User: What surface of the target does this minibinder cover?

Advisor: The target is a CHAD domain-containing protein from Hippea, possibly just one domain of it. The binder, 69 residues long, covers a largely hydrophobic patch formed by a helix, strands and loops, with charged residues around it. Every structure here is computed, and each effect on binding is a prediction rather than a measurement.

User: Here is the target sequence: MALEIERRYLLLPLRVEYFLKMFGMNFEKYEIVQSYLLRDGKLGRIRKLNDKYFLTIKKGEGLVREEYEDEITEDIYKNILNSSDDVKTLYKTRYVVNIDSYDYEFDEFEDKLKGLVLLEVEFKNEKEALNFNLNNSLKNVIVKEVTDDRRFDNSNLAISQTLPYL

And here is the starting binder: EREKLRKEIYEKYKKFLKSLLKKFAKNSDDPKERAEKLLDAVKDLFPEDSEDFEKVKKYAKEIIDFFKS

Structure prediction before any mutation:
Amino acid sequence: MALEIERRYLLLPLRVEYFLKMFGMNFEKYEIVQSYLLRDGKLGRIRKLNDKYFLTIKKGEGLVREEYEDEITEDIYKNILNSSDDVKTLYKTRYVVNIDSYDYEFDEFEDKLKGLVLLEVEFKNEKEALNFNLNNSLKNVIVKEVTDDRRFDNSNLAISQTLPYL
Amino acid sequence: EREKLRKEIYEKYKKFLKSLLKKFAKNSDDPKERAEKLLDAVKDLFPEDSEDFEKVKKYAKEIIDFFKS
């Protein structure tokens, strides 16, 4: 079990790849299909990330969360989906840009959540997270920090299937 | 609070478009050319079928019309 420490920001509904190219930022691109399973008070997640598959159990919300994650096979991924009754799925493309030694993760949501763009930055510890200053070049496209706004938690987005401001 | 968040998004759109116009001004003294570059950037950056895109597109056109006068 590990702690996940992150801050989250709501961005303008940009086509992220075009934005990053326009501002000369290099990125890695990941296609994500993310499904949530609620069982016995614990929120489970299975994720397809390009050609790899993961099972994650998270507990908590906001800046710091408890996390256990393992890579699984495609067969296990499919079996979990087929054996589960109440699965909520979201689709997003993640662009990862390294700026000032931090990985900035731009999530461009798709399907029913199209138009939502979130930026997440992960931290080694809570002190770094609390002292973090966002890169100034991004301030013009960031609407607000939504770290503590549960409407923007991926699990809640997967359940609602609607943009929080529409 | 939905209305408050929508207003914050719209105000941020306006600020972002102004910043793009300043960026393009460094490379051109022609107001019409700068306005055309702004419209092209809006088309590239924002999904055509979004309600937010239509507001941004309308605002970009108002800027273009202002500079053509």

The replacements are all in the binder. What happens in the first round, with Leu5→Asp, Lys12→Asn, Ala41→Leu and Leu45→Glu?

Advisor: The variant is far less likely to bind, by the model, and has no reliable pose. Leu5, in the binder's first helix, rests against the target's Leu10, Lys144, Phe152 and Tyr165. Leu45, in the second, meets the target's Leu14, Tyr18, Phe19 and Met22. Burying acids in these greasy spots is probably costly, though the replacements cannot be judged separately. The starting design stays.

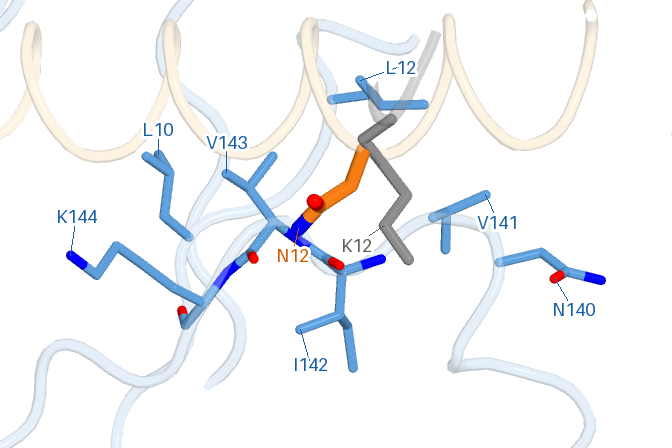
Lys12→Asn overlaid on the earlier pose near the target's Leu12 and Asn140 to Val143, with the old side chain gray, the new one orange and the target's residues blue. Throughout, dashed lines are the polar contacts of just the one model drawn; some don't hold up in repeat predictions, and the text doesn't count them.

User: What about Ile9→Asp, Asp44→Glu and Leu45→Tyr?

Advisor: These are expected to hurt badly, and the model cannot place the variant with confidence. Ile9 lies against the target's Val143 and Tyr165, where aspartate would trade hydrophobic contact for a charge. Tyrosine at 45 also brings a hydroxyl into a mostly nonpolar site. Either could contribute.

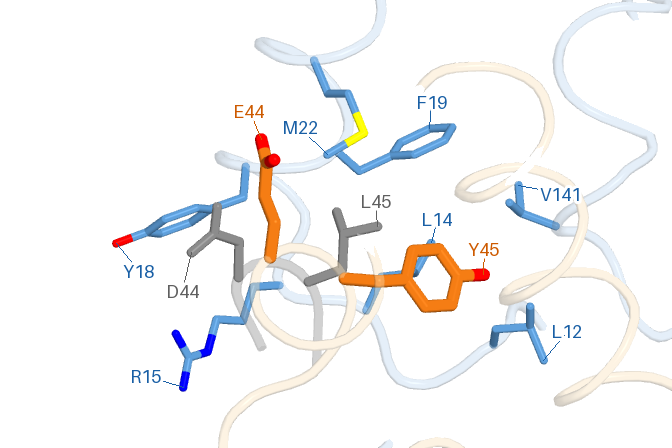
Leu45→Tyr and Asp44→Glu overlaid on the earlier pose, by the target's Arg15, Tyr18, Phe19 and Met22.

User: And Arg6→Gln, Glu8→Asp, Leu20→Tyr and Asp52→Lys?

Advisor: Binding becomes much less likely, by the model, with no dependable pose. In the starting design, Arg6 hydrogen-bonds to the backbone of the target's Tyr165, and Glu8 forms a salt bridge with its Lys144. Leu20 touches the target's Phe23, and Asp52 its Pro13. Lysine at 52 might repel the target's Lys114, but the contacts single out no cause.

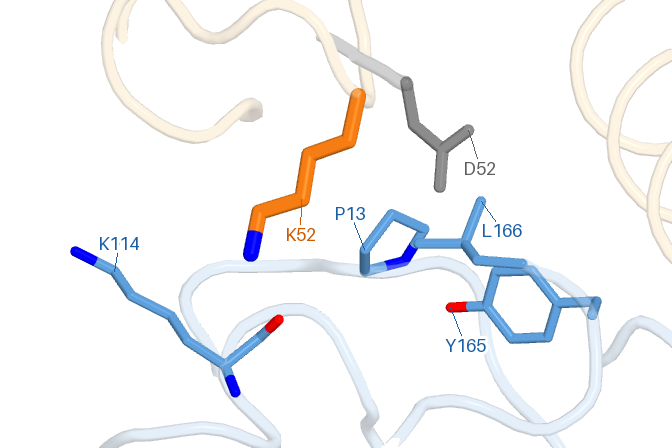
Asp52→Lys overlaid on the earlier pose, near the target's Pro13 and Lys114.

User: How do Phe16→Asn, Pro47→Glu and Glu48→Gln fare?

Advisor: They are expected to hurt greatly, leaving the placement uncertain. The binder's loop residues 47 and 48 only graze the target, whereas Phe16 nestles among the target's Leu12, Phe19, Phe23, Asn140 and Val141. A small polar amide would fill that space poorly, making it the likeliest cause.

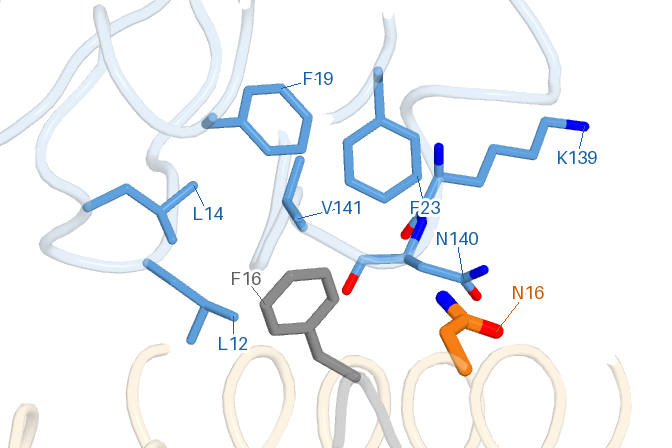
Phe16→Asn overlaid on the earlier pose, among the target's Leu12, Phe19, Phe23 and Val141.

User: What do Arg2→Ser, Lys12→Ile and Phe16→His do?

Advisor: By the model, this binder is far less likely to bind, and no convincing pose emerges. Histidine keeps a ring at 16, but a smaller, more polar one. Isoleucine cannot make the side-chain hydrogen bonds that Lys12 can offer the target's backbone at Lys139 and Ile142. Both losses may matter.

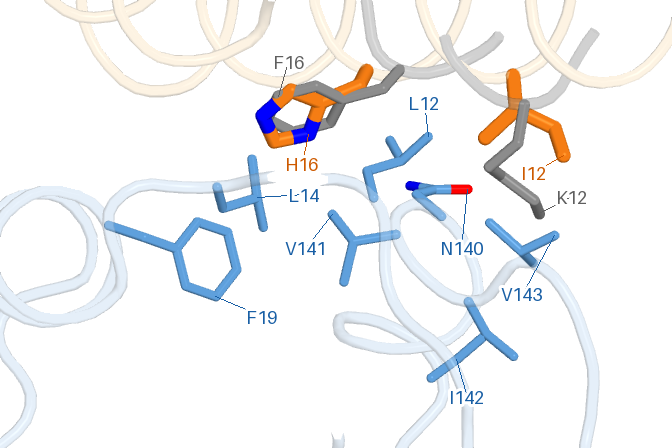
Phe16→His and Lys12→Ile beside the target's Leu12, Phe19 and Asn140 to Val143.

User: Suppose the replacements are Arg2→Asn, Ile9→Val, Phe16→Tyr and Leu45→Lys.

Advisor: That set is expected to hurt severely, and the complex is left unresolved. Lysine puts a charge where Leu45 meets the target's hydrophobic helix face, and tyrosine adds a hydroxyl to the largely nonpolar surroundings of Phe16. Their shares of the loss are unknown.

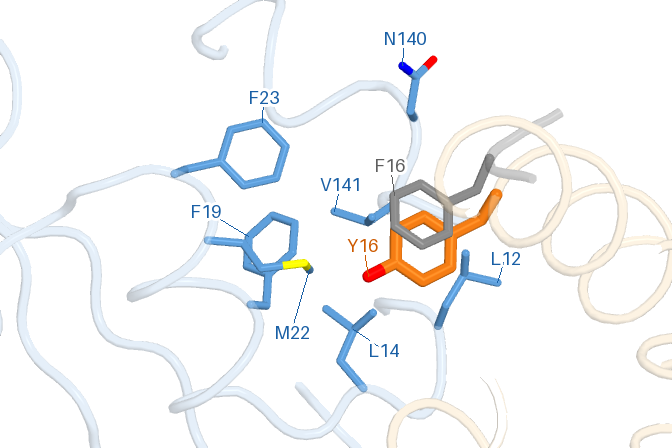
Phe16→Tyr near the target's Leu12, Phe19, Phe23 and Val141.

User: What comes of Ile9→Pro, Lys12→Arg and Glu48→Ala?

Advisor: The design is less likely to bind, by the model, and its pose is unreliable. Proline lacks the backbone NH that a helix needs, so it may distort the binder's first helix just where Ile9 meets the target's Val143 and Tyr165. Arginine keeps the charge at 12, but may fit differently.

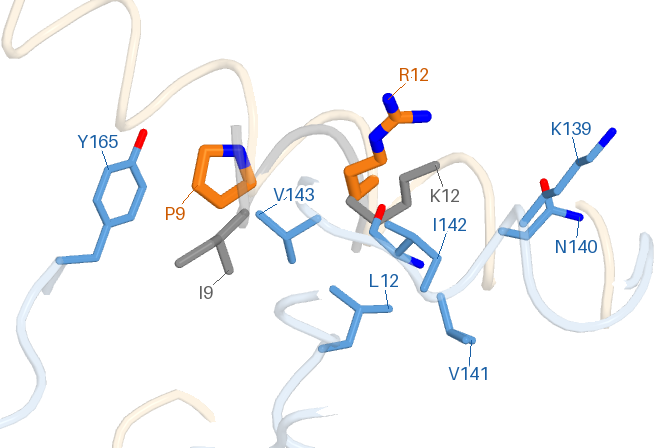
Lys12→Arg and Ile9→Pro by the target's Asn140 to Val143 and Tyr165.

User: And Ile9→Val, Leu20→Lys, Lys43→Gln and Asp44→Ile?

Advisor: A large loss in binding is expected, with no trustworthy placement. Valine shortens the binder's reach toward the target's Val143 and Tyr165, lysine brings a charge beside its Phe23, and isoleucine removes a polar group next to its Tyr18. The effects could add up.

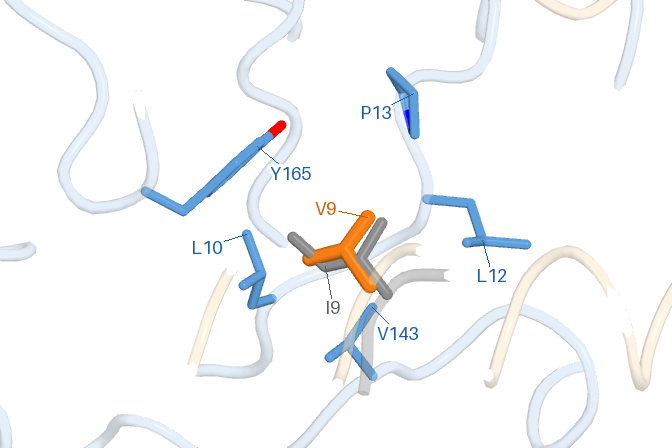
Ile9→Val near the target's Leu10, Val143 and Tyr165.

User: How about Glu8→Tyr, Ile9→Thr and Glu48→Gln?

Advisor: These are expected to hurt, and the model settles on no firm pose. Threonine is branched like isoleucine but smaller and more polar, probably a poorer match for the target's Val143 and Tyr165. Tyrosine replaces the salt bridge to the target's Lys144 with a bulky ring. The starting design remains the best design so far.

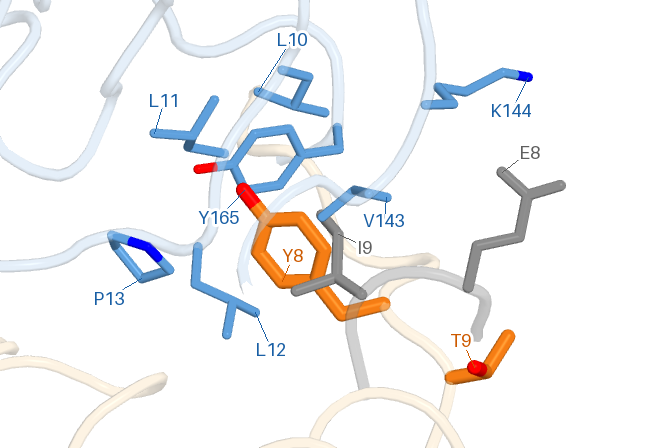
Glu8→Tyr and Ile9→Thr overlaid on the earlier pose, near the target's Val143, Lys144 and Tyr165.

User: What about Arg2→Ser, Arg6→Gln, Glu8→Leu and Lys12→Gln?

Advisor: This variant is more likely to bind, by the model, and all four replacements carry forward. Gln12 hydrogen-bonds to the target's backbone at Lys139 and Asn140, where lysine used Lys139 and Ile142. A neutral amide can both donate and accept hydrogen bonds, which may suit this loop. Ser2 still touches the target's Tyr165 but gives up Leu166, and Gln6 keeps the bond to the Tyr165 backbone. Leu8 only brushes the target's Val143 and Lys144, so the old salt bridge appears dispensable. No single replacement can take the credit.

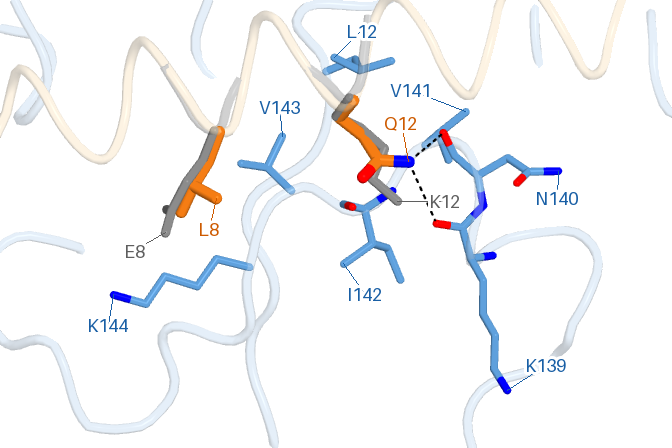
Lys12→Gln and Glu8→Leu along the target's Lys139 to Lys144.

User: On that design, what does Leu8→Phe do alone?

Advisor: It is expected to hurt a great deal, and the pose becomes uncertain. Leu8 hardly meets the target, so its contacts do not explain this. A rigid ring might crowd the target's Val143 and Lys144, but that is conjecture.

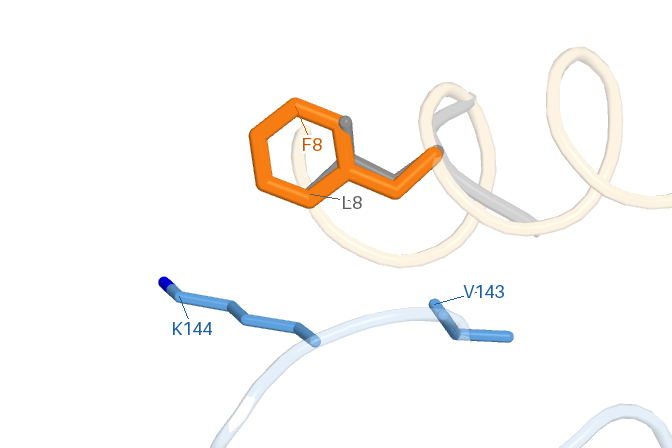
Leu8→Phe next to the target's Val143 and Lys144.

User: And Leu45→Trp alone?

Advisor: The binder is far less likely to bind, by the model, which finds no secure position for it. Leu45 fits against the target's Tyr18, Phe19 and Met22 while its backbone hydrogen-bonds to that of the target's Arg15. Tryptophan's double ring is probably too large for this site.

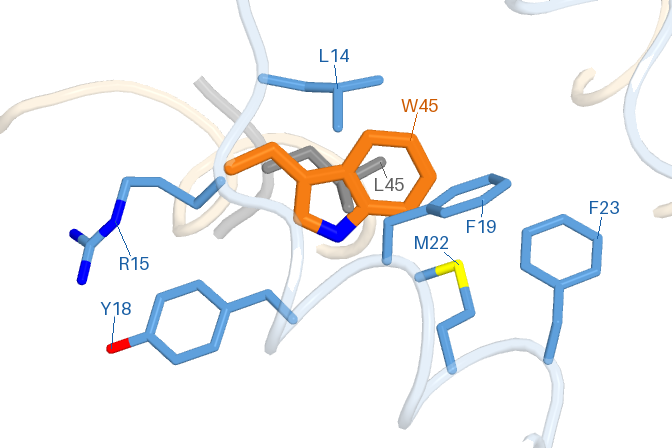
Leu45→Trp by the target's Arg15, Tyr18, Phe19 and Met22.

User: What follows from Gln6→Phe, Asp44→Pro and Phe46→Lys?

Advisor: Together they are expected to hurt sharply, with no credible pose. Phenylalanine cannot copy Gln6's hydrogen bond to the target's Tyr165. Proline may bend the binder's backbone where Asp44 bonds to the target's Arg15, and lysine removes the ring covering the target's Pro13 and Leu14. Any of these could be responsible.

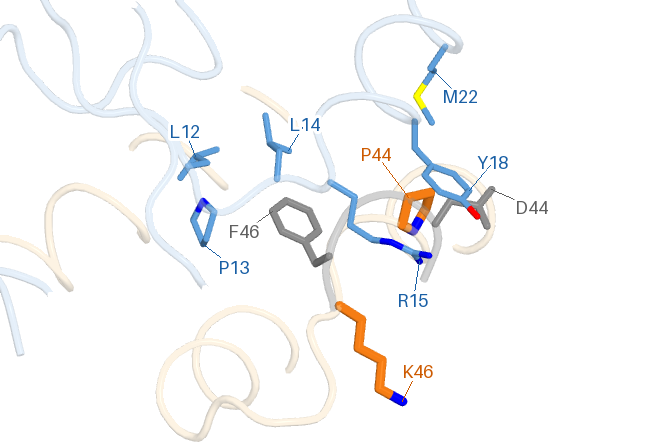
Asp44→Pro and Phe46→Lys overlaid on the earlier pose, near the target's Pro13, Leu14, Arg15 and Tyr18.

User: What does Glu51→Arg do?

Advisor: It is expected to help, and joins the best design so far. Glu51, in a binder loop, has no lasting contact with the target, while arginine reaches the target's Leu166. The replacement stands alone, so the gain is its own, plausibly because the long side chain extends the interface.

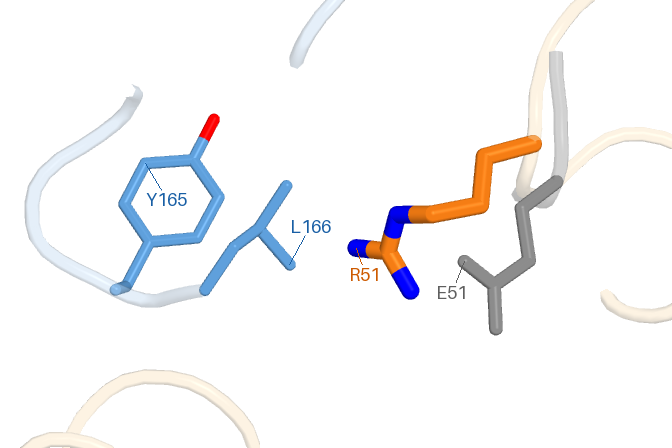
Glu51→Arg near the target's Tyr165 and Leu166.

User: How do Leu45→Phe, Tyr59→Phe and Phe66→Glu turn out?

Advisor: Binding is more likely, by the model, and all three are kept. Phe45 retains leucine's contacts and also reaches the target's Phe23, suggesting that a single nonpolar ring fills the site well. Elsewhere, Gln12 gains the target's Val141, Lys43's backbone bonds to its Arg15, and Asp44 hydrogen-bonds to its Tyr18. In exchange, Phe16 loses the target's Phe19 and Phe23, and Glu1 loses a salt bridge with its Arg151. Positions 59 and 66, in the binder's third helix, make no steady target contact but could act through the fold, so Phe45 is only the likeliest contributor.

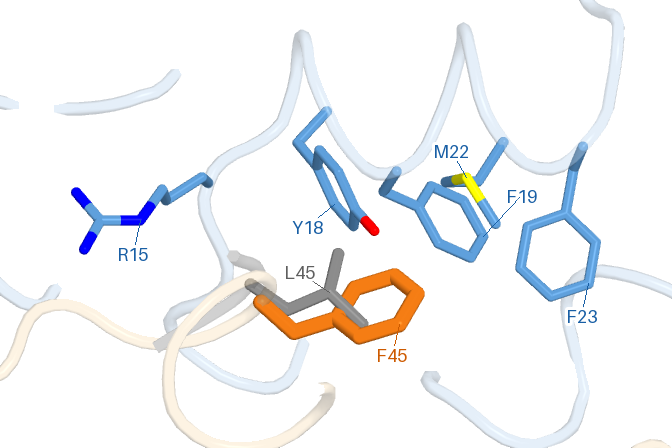
Leu45→Phe against the target's Tyr18, Phe19, Met22 and Phe23.

User: What about Phe16→Asn, Lys23→Met, Asp44→Ser and Asp49→Glu?

Advisor: These are expected to hurt heavily, and the placement is doubtful. Phe16 still covers the target's Leu12, Asn140 and Val141, which asparagine would probably do poorly. The replacements may also disturb Asp44's hydrogen bond to the target's Tyr18 and Asp49's salt bridge with its Lys114.

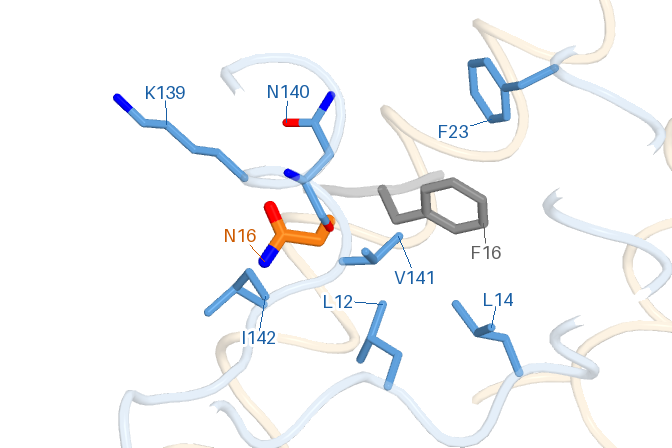
Phe16→Asn beside the target's Leu12, Asn140 and Val141.

User: And Ser28→Thr?

Advisor: The variant is about as likely to bind, by the model, and is not kept. Neither residue steadily touches the target from this binder loop, so an extra methyl group presumably matters little.

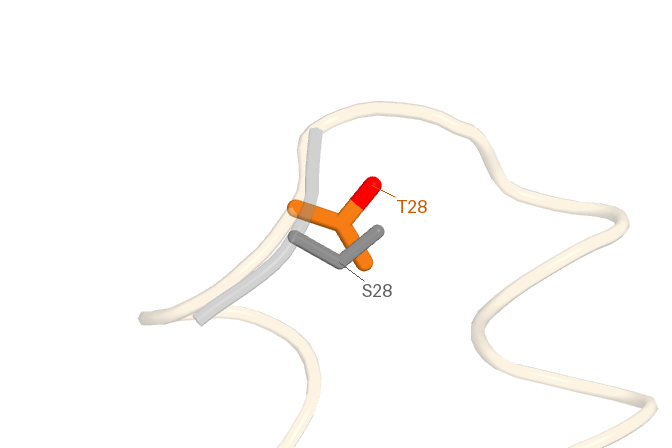
Ser28→Thr, with no target residue close enough to be drawn.

User: Which design is best overall?

Advisor: The one that adds Leu45→Phe, Tyr59→Phe and Phe66→Glu to Arg2→Ser, Arg6→Gln, Glu8→Leu, Lys12→Gln and Glu51→Arg. It is far more likely to bind than the starting design, by the model, and its predicted interface is confident.

Its sequence is: ESEKLQKLIYEQYKKFLKSLLKKFAKNSDDPKERAEKLLDAVKDFFPEDSRDFEKVKKFAKEIIDEFKS

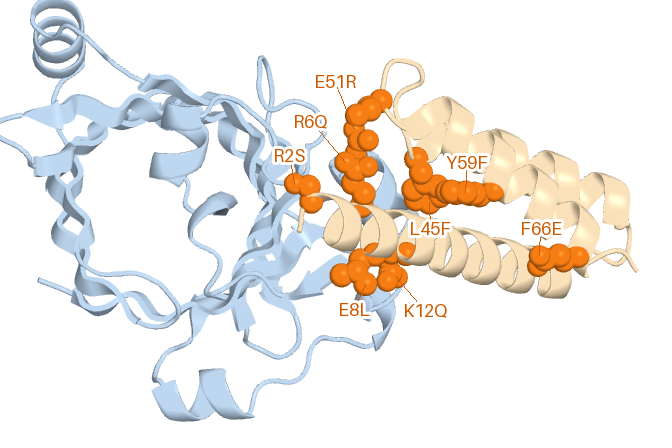
The whole final complex, with the target pale blue, the binder pale orange and side chains that differ from the start as orange spheres.

User: So what does this target want from a binder?

Advisor: The predictions favor a well-fitted hydrophobic center. The binder's Leu5 and Ile9 cover the target's Leu10 and Tyr165, while Tyr13, Phe16 and Phe46 gather around its Leu12. At 45, leucine or phenylalanine suits the target's Tyr18, Phe19 and Met22, with phenylalanine also reaching Phe23.

Around that center, they favor glutamine at 12 for the target's backbone at Lys139 and Asn140, aspartates at 44 and 49 for its Tyr18 and Lys114, and arginine at 51 for its Leu166. The binder's backbone from 43 to 45 should stay placed to bond with the target's Arg15.

They disfavor tryptophan at 45 and phenylalanine at 8, each harmful alone. Less certainly, since these come only in groups, they disfavor charged or polar residues at 5, 9, 16, 45 and 46, and proline in the contacting helices.